The binder covers a largely helical surface of a Pseudomonas phage tail assembly chaperone, where exposed nonpolar side chains lie among charged ones. It is a 64-residue minibinder, and it lays its first helix along this surface.

Target sequence: MPKISIQQKPTFKQDVEIPQVGGPAVKVPFTFNFLTRDQIAEFVDDEMNHGRELADVIRDGDATVKDLTARSVEFQVKQLKQIIAGWGFDDELNDENIRALVCSAANVPDTIVAAYKNAYQGARQGN

Starting binder sequence: MTKEEQIEVNIIDVKYKSKNFEIMLWLVKIADDGADMAENFRQAEKSLSQAKEAFKALKDTVYS

A model of the two together, with the target as the first chain:
Amino acid sequence: MPKISIQQKPTFKQDVEIPQVGGPAVKVPFTFNFLTRDQIAEFVDDEMNHGRELADVIRDGDATVKDLTARSVEFQVKQLKQIIAGWGFDDELNDENIRALVCSAANVPDTIVAAYKNAYQGARQGN
Amino acid sequence: MTKEEQIEVNIIDVKYKSKNFEIMLWLVKIADDGADMAENFRQAEKSLSQAKEAFKALKDTVYS
């Protein structure tokens, strides 16, 4: 069905300073999804639930660093999939490459999420 | 689980509880009205308390 609407899925652009091993950070352009109020609530709930999940595993007495890390990788992949609509890395944006990023670049997922949060309110208001 | 391994597990717990506090502070920053802000502050305070408990558990393990 043809669409006449100029708006399908609102996004905003933001350069993110990505840390590198052995060099200065590099600016990488990102396209981020606007999240609605309900989607923001889900995003926050997912982070809170992840913290609760880790606490439950630790309380059960079987926690290992490896297991907690694996659970955190899955959580961070979900976070990035929610907010990233495009990126300026040479790699194609897909689930496999998002996971590769999370697994290989420990500080990068948090950097991206922080940049999203910092830019969100200004972008929401049209700035 | 060794003492060293338990310390590493406790550090991870502190890390993620601290992140919960930070995301609730972000919700305070972006709140649209006073009722949302008040609830967001209550949740942030709860998250901070949970992080403090995790930190105490880490210290107790280190000094056990």

All structures and binding effects described here come from computation, not from measurement. Each variant is built from, and compared with, the best design so far, called the working design.

## Variant 1: V9L

V9L is predicted to be harmless, but brings no gain and is not kept. In the binder's first helix, Val9 rests against target Ile58 and Leu68. Leucine is also nonpolar, yet despite its extra carbon it only grazes Ile58, and a distant salt bridge between binder Asp36 and target Arg37 disappears. Neither loss registers in the ranking.

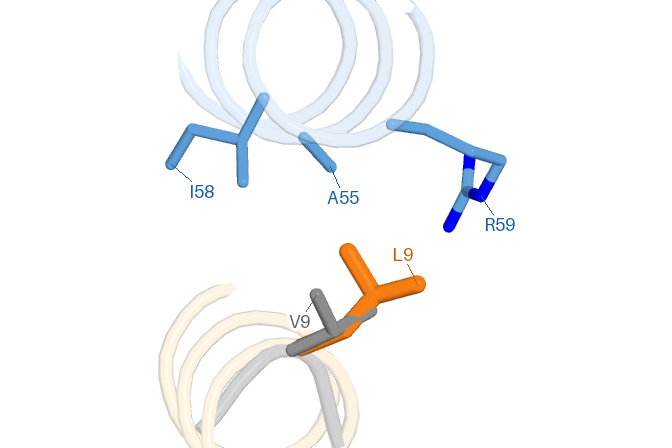
V9L near target Ala55, Ile58 and Arg59, with the old binder overlaid on the new pose, the old side chain gray, the new one orange and target residues blue. Each close-up shows one of several predicted models, with close polar atoms joined by dashes; only those that persist from model to model count as bonds in the text.

## Variant 2: M1L/D13S/Y16F

M1L/D13S/Y16F ranks about level with the working design, which stays in place. Binder position 1 gives up a faint contact with target Ala63, and position 13 no longer reaches Ile58. Binder Tyr16 lies against target His50, Leu54 and Ser72 and hydrogen-bonds to the serine, whereas Phe16, lacking the hydroxyl, settles against Gly51, Leu54 and Ala55. The new packing may make up for what is lost.

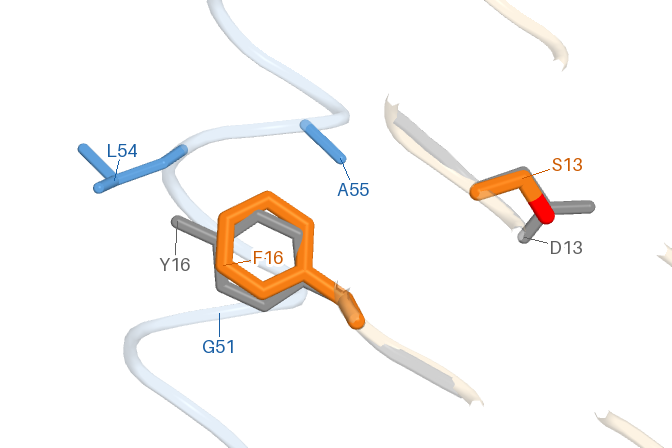
Y16F and D13S with target Gly51, Leu54 and Ala55, the old binder overlaid on the new pose.

## Variant 3: I12F/W26Y

I12F/W26Y is a poorer predicted binder and is set aside. In the working design, Ile12 touches target Leu68, while Trp26 nestles against target Phe43, Lys117 and Tyr120 and hydrogen-bonds to the Lys117 backbone. The variant cannot be placed reliably on the target, so its contacts are unknown. Tyrosine may be a poor substitute for the larger indole ring, or phenylalanine may crowd position 12.

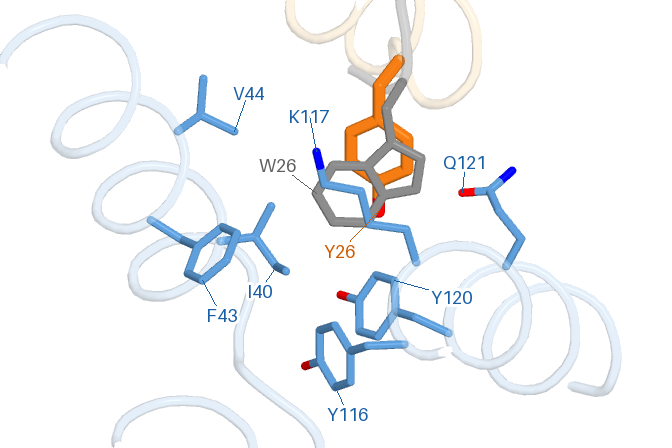
W26Y among target residues including Phe43, Val44, Lys117 and Tyr120.

## Variant 4: V9F/W26E

V9F/W26E brings a large predicted loss and is rejected. Again the model finds no trustworthy binding arrangement. Glutamate puts a negative charge where binder Trp26 meets aromatic target side chains, which is probably costly. However, the bulky ring replacing binder Val9 beside target Ile58 and Leu68 could also contribute.

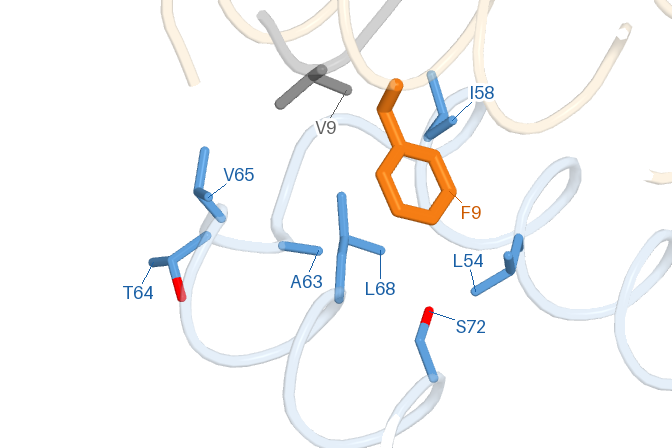
V9F with nearby target residues including Leu54, Ile58, Val65 and Leu68.

## Variant 5: K19R

K19R leaves the ranking essentially unchanged, so lysine stays. Binder Lys19 forms a salt bridge with target Asp110. Arginine's broader charged group keeps that bridge, adds another to Glu47 and hydrogen-bonds to Gln79. The extra contacts bring no evident benefit, perhaps because polar groups must give up water to pair with each other.

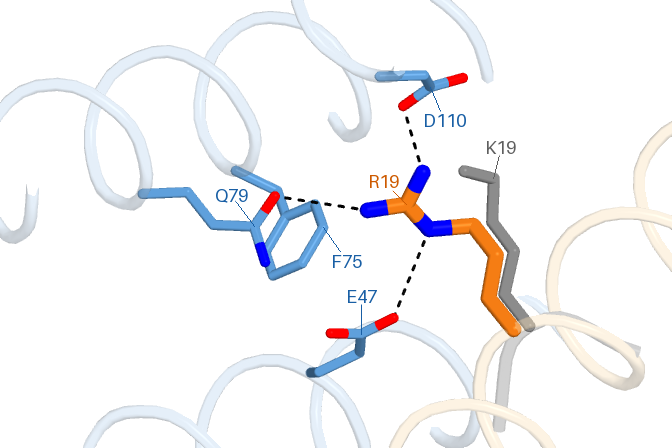
K19R with target Glu47, Phe75, Gln79 and Asp110.

## Variant 6: E5H/K17Y

E5H/K17Y gives a large predicted gain and becomes the working design. Locally, little changes. Binder Glu5 has no stable partner, and His5 only brushes target Ile58 and Arg59. Binder Lys17 lightly touches target Ala55, and Tyr17 makes no lasting contact in this model.

The whole binder shifts, however. Its Asp13 now forms a salt bridge with target Arg59, Tyr16 leans against Arg52, and Lys19 pairs with Glu47. In exchange, binder Val9, Tyr16 and Ile23 leave target Ile58, Leu54 and Phe43, respectively. The new seating plausibly accounts for the gain, though neither edit can be credited alone.

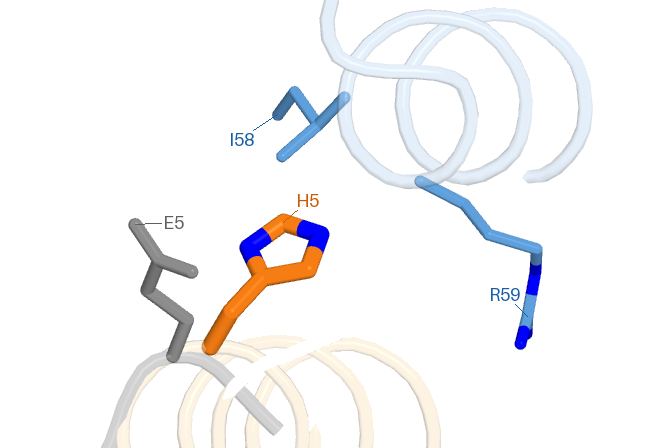
E5H beside target Ile58 and Arg59, the old binder overlaid on the new pose.

## Variant 7: E8K/M24W/D32E

E8K/M24W/D32E ranks better, and all three edits are carried forward. Binder Lys8 reaches target Ile58, where Glu8 has no consistent contact. Trp24 takes over methionine's place against target Met48, offering a broader nonpolar face. In the binder's loop, Glu32 keeps aspartate's salt bridge to target Arg124 and, being one carbon longer, also lies against that side chain. From this comparison alone, any of the three could be responsible.

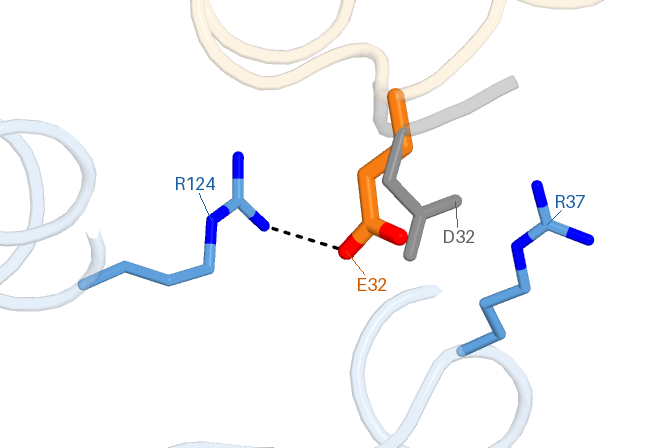
D32E with target Arg37 and Arg124.

## Variant 8: K8E

The reversal K8E is predicted to be harmless, and the working design keeps Lys8. Both side chains touch target Ile58 here, presumably through their hydrocarbon stems, so the sign of the charge seems unimportant. This suggests that the preceding gain comes from M24W, D32E or both.

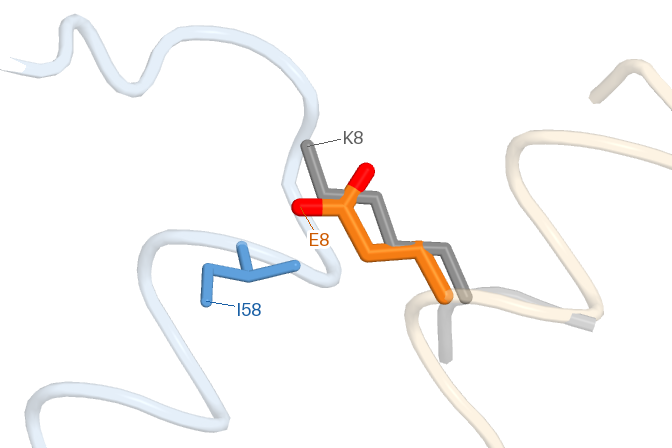
K8E beside target Ile58.

## Variant 9: N20Y/I23T/D33S

N20Y/I23T/D33S ranks far worse and is dropped. Binder Ile23 fits against target Val44, Glu47 and Met48, and the smaller, polar threonine trades that packing for hydrogen bonds to Glu47 and Lys117. Tyr20 keeps asparagine's contact with target Met48, hydrogen-bonds to its backbone and also touches Glu47. Ser33 loses a marginal contact with target Arg37.

Elsewhere, binder Trp24 parts from Met48, Tyr16 moves from target Arg52 to His50, and Val9 and Ile12 pick up Ile58 and Leu54. A reasonable inference is that the new hydrogen bonds do not repay the disturbed nonpolar packing, although the blame cannot be assigned to one edit.

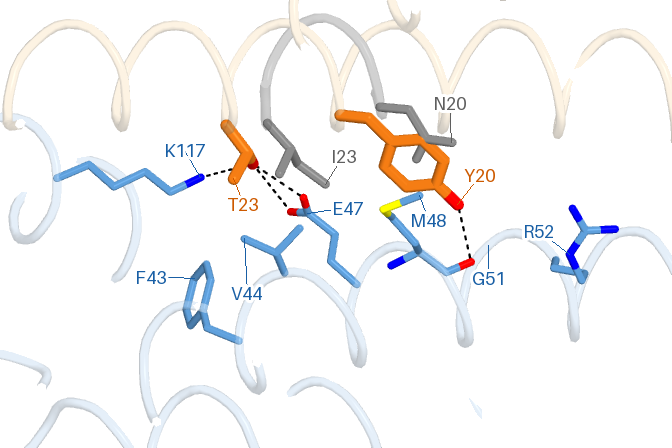
I23T and N20Y with target residues including Val44, Glu47, Met48 and Lys117.

## Variant 10: Y17F/S18A/S49E

With Y17F/S18A/S49E, predicted binding is about the same, and the edits are not retained. In the current working design, Tyr17 hydrogen-bonds to target Arg52. Phenylalanine cannot do so, which suggests that this bond is dispensable. Binder positions 18, in the first helix, and 49, in the second, have no persistent target contact before or after.

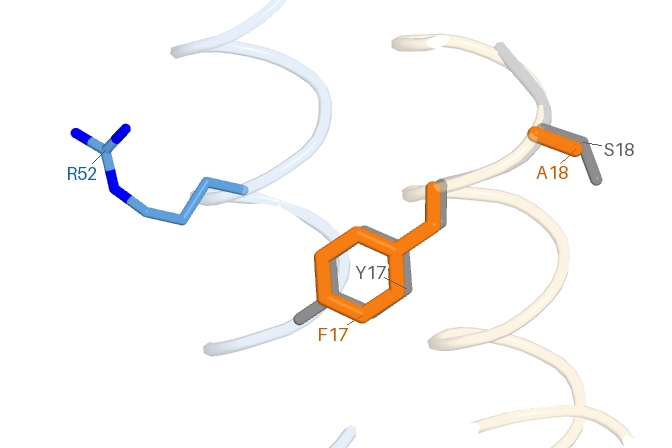
Y17F and S18A with target Arg52.

## Variant 11: D13P

D13P is predicted to be harmful, so aspartate stays. Proline removes the salt bridge to target Arg59, and binder Lys8 also loses touch with Ile58. Because proline lacks a backbone amide hydrogen, it may distort the first helix as well. Serine is tolerated here in variant 2, but that design predates the bridge, so either the lost charge or the strained helix could be the cause.

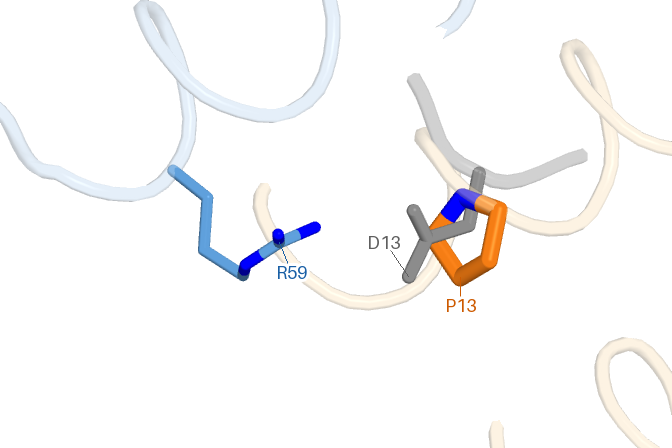
D13P beside target Arg59.

## Variant 12: I30T

I30T produces a predicted loss and is not kept. Near the end of the binder's first helix, Ile30 contacts target Ile40 and Tyr120. Threonine retains Tyr120 and the hydrogen bond from the binder backbone to Arg124, but no longer reaches Ile40. Binder Glu32 also stops resting against Arg124. The site appears to favor isoleucine's larger, fully nonpolar side chain.

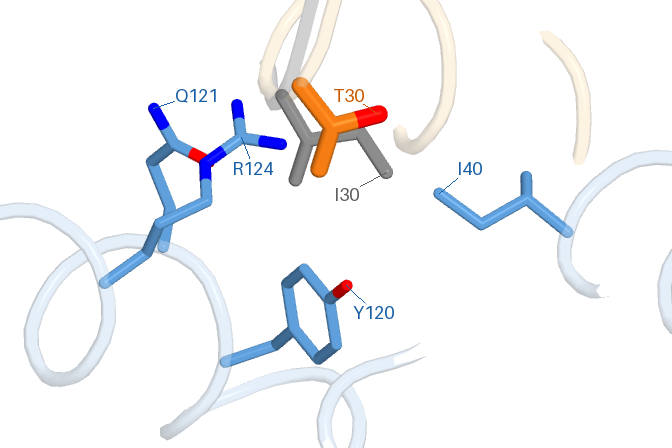
I30T with target Ile40, Tyr120, Gln121 and Arg124.

## Variant 13: I23F/W26Q/K29Q

I23F/W26Q/K29Q is a much poorer predicted binder and is discarded. Its placement is too uncertain to assign contacts. Binder Lys29 only skims target Asn118 and Gln121, whereas Ile23 and Trp26 both sit against Val44 and its surroundings. Crowding at position 23 or loss of the ring at position 26 is therefore the likelier explanation.

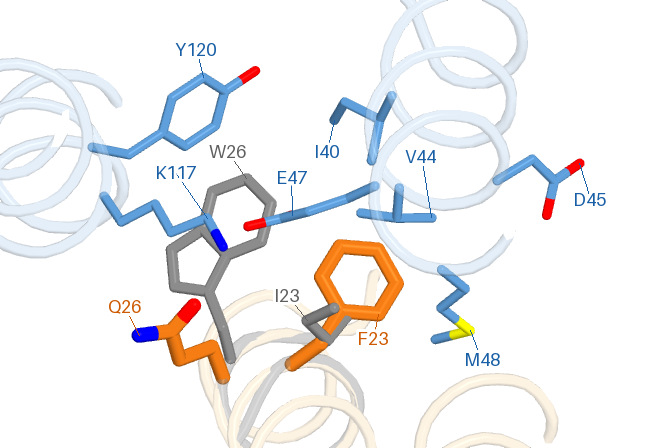
I23F and W26Q near target Val44, Met48, Lys117 and Tyr120, the variant overlaid on the earlier design's pose.

## Variant 14: W26L

On its own, W26L causes a large predicted loss, and tryptophan is retained. Binder Trp26 spans target Val44, Lys117 and Tyr120 and hydrogen-bonds to the Lys117 backbone. With leucine, no dependable pose emerges. Nonpolar character alone is apparently insufficient, and the site probably needs the indole's broad face, its NH donor or both. That reading also fits the losses in variants carrying tyrosine, glutamate or glutamine here.

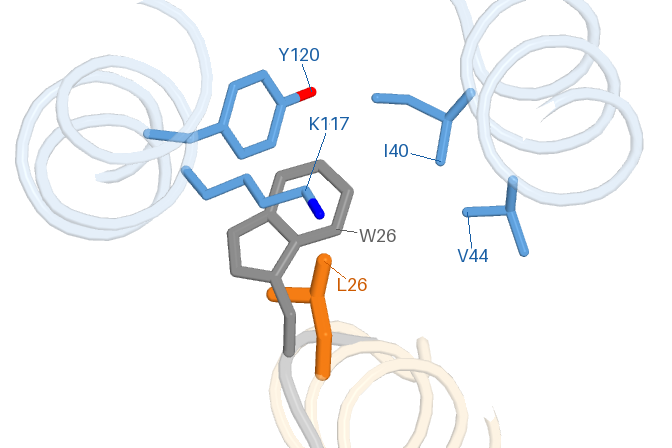
W26L with target Ile40, Val44, Lys117 and Tyr120.

## Variant 15: K8L/I23H/L27V

K8L/I23H/L27V ranks far worse, leaving the working design unchanged. The variant has no reliable pose, so only the old contacts offer clues. Binder Ile23 and Leu27 both cover target Val44, and a more polar histidine and a shorter valine may spoil that fit. Position 8, beside target Ile58, tolerates either charge and seems a less likely cause, though leucine is not tested there alone.

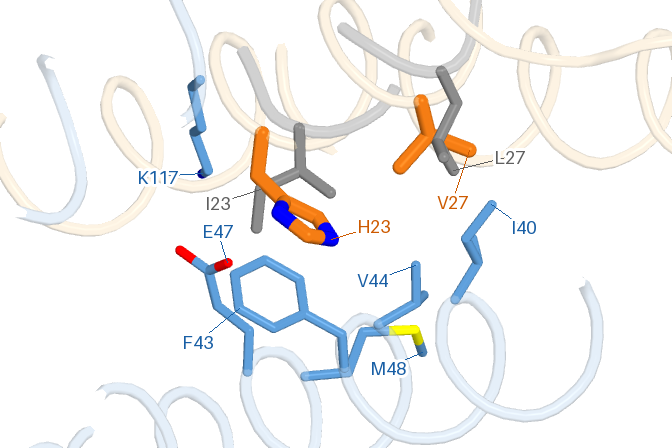
I23H and L27V with target residues including Ile40, Val44, Glu47 and Met48.

## Variant 16: I12A

I12A is predicted to be helpful and is adopted. Binder Ala12 touches the same target residues as isoleucine, Ala55 and Ile58, while Lys8 loses its contact with Ile58. These contacts do not explain the gain. Alanine may let the helices sit together more comfortably, or its strong helical preference may steady the binder.

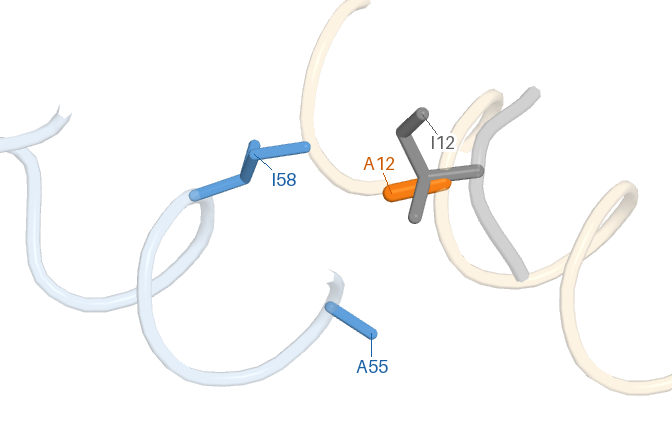
I12A beside target Ala55 and Ile58.

## The final design

Variant 16 is the best design overall and a far better predicted binder than the start. It carries E5H/E8K/I12A/K17Y/M24W/D32E, and its interface is modelled with confidence.

Final binder sequence: MTKEHQIKVNIADVKYYSKNFEIWLWLVKIAEDGADMAENFRQAEKSLSQAKEAFKALKDTVYS

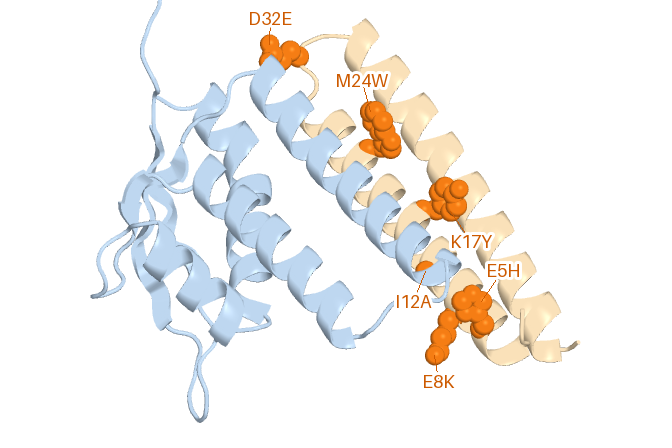
The final complex, with the target pale blue, the binder pale orange and side chains that differ from the start as orange spheres.

## What this target wants from a binder

The predictions favor a helix that presents a nonpolar stripe to target Ile40, Val44, Met48 and Tyr120. Single edits give the clearest support to tryptophan at binder position 26 and isoleucine at 30. Ile23, Trp24 and Leu27 complete the stripe, although their evidence comes from combined edits.

Acidic binder residues flank this core in the final model, with Asp13 pairing with target Arg59, Glu32 with Arg124 and Asp36 with Arg37. Small alanine is favored over isoleucine at position 12, and His5 and Tyr17 are favored when introduced together. Position 8 accepts either charge, and position 17 also tolerates phenylalanine.

The predictions argue against replacing Trp26, placing polar side chains at positions 23 or 30, or putting proline at position 13 in the binding helix. They also give no reason to trade nonpolar packing for additional hydrogen bonds.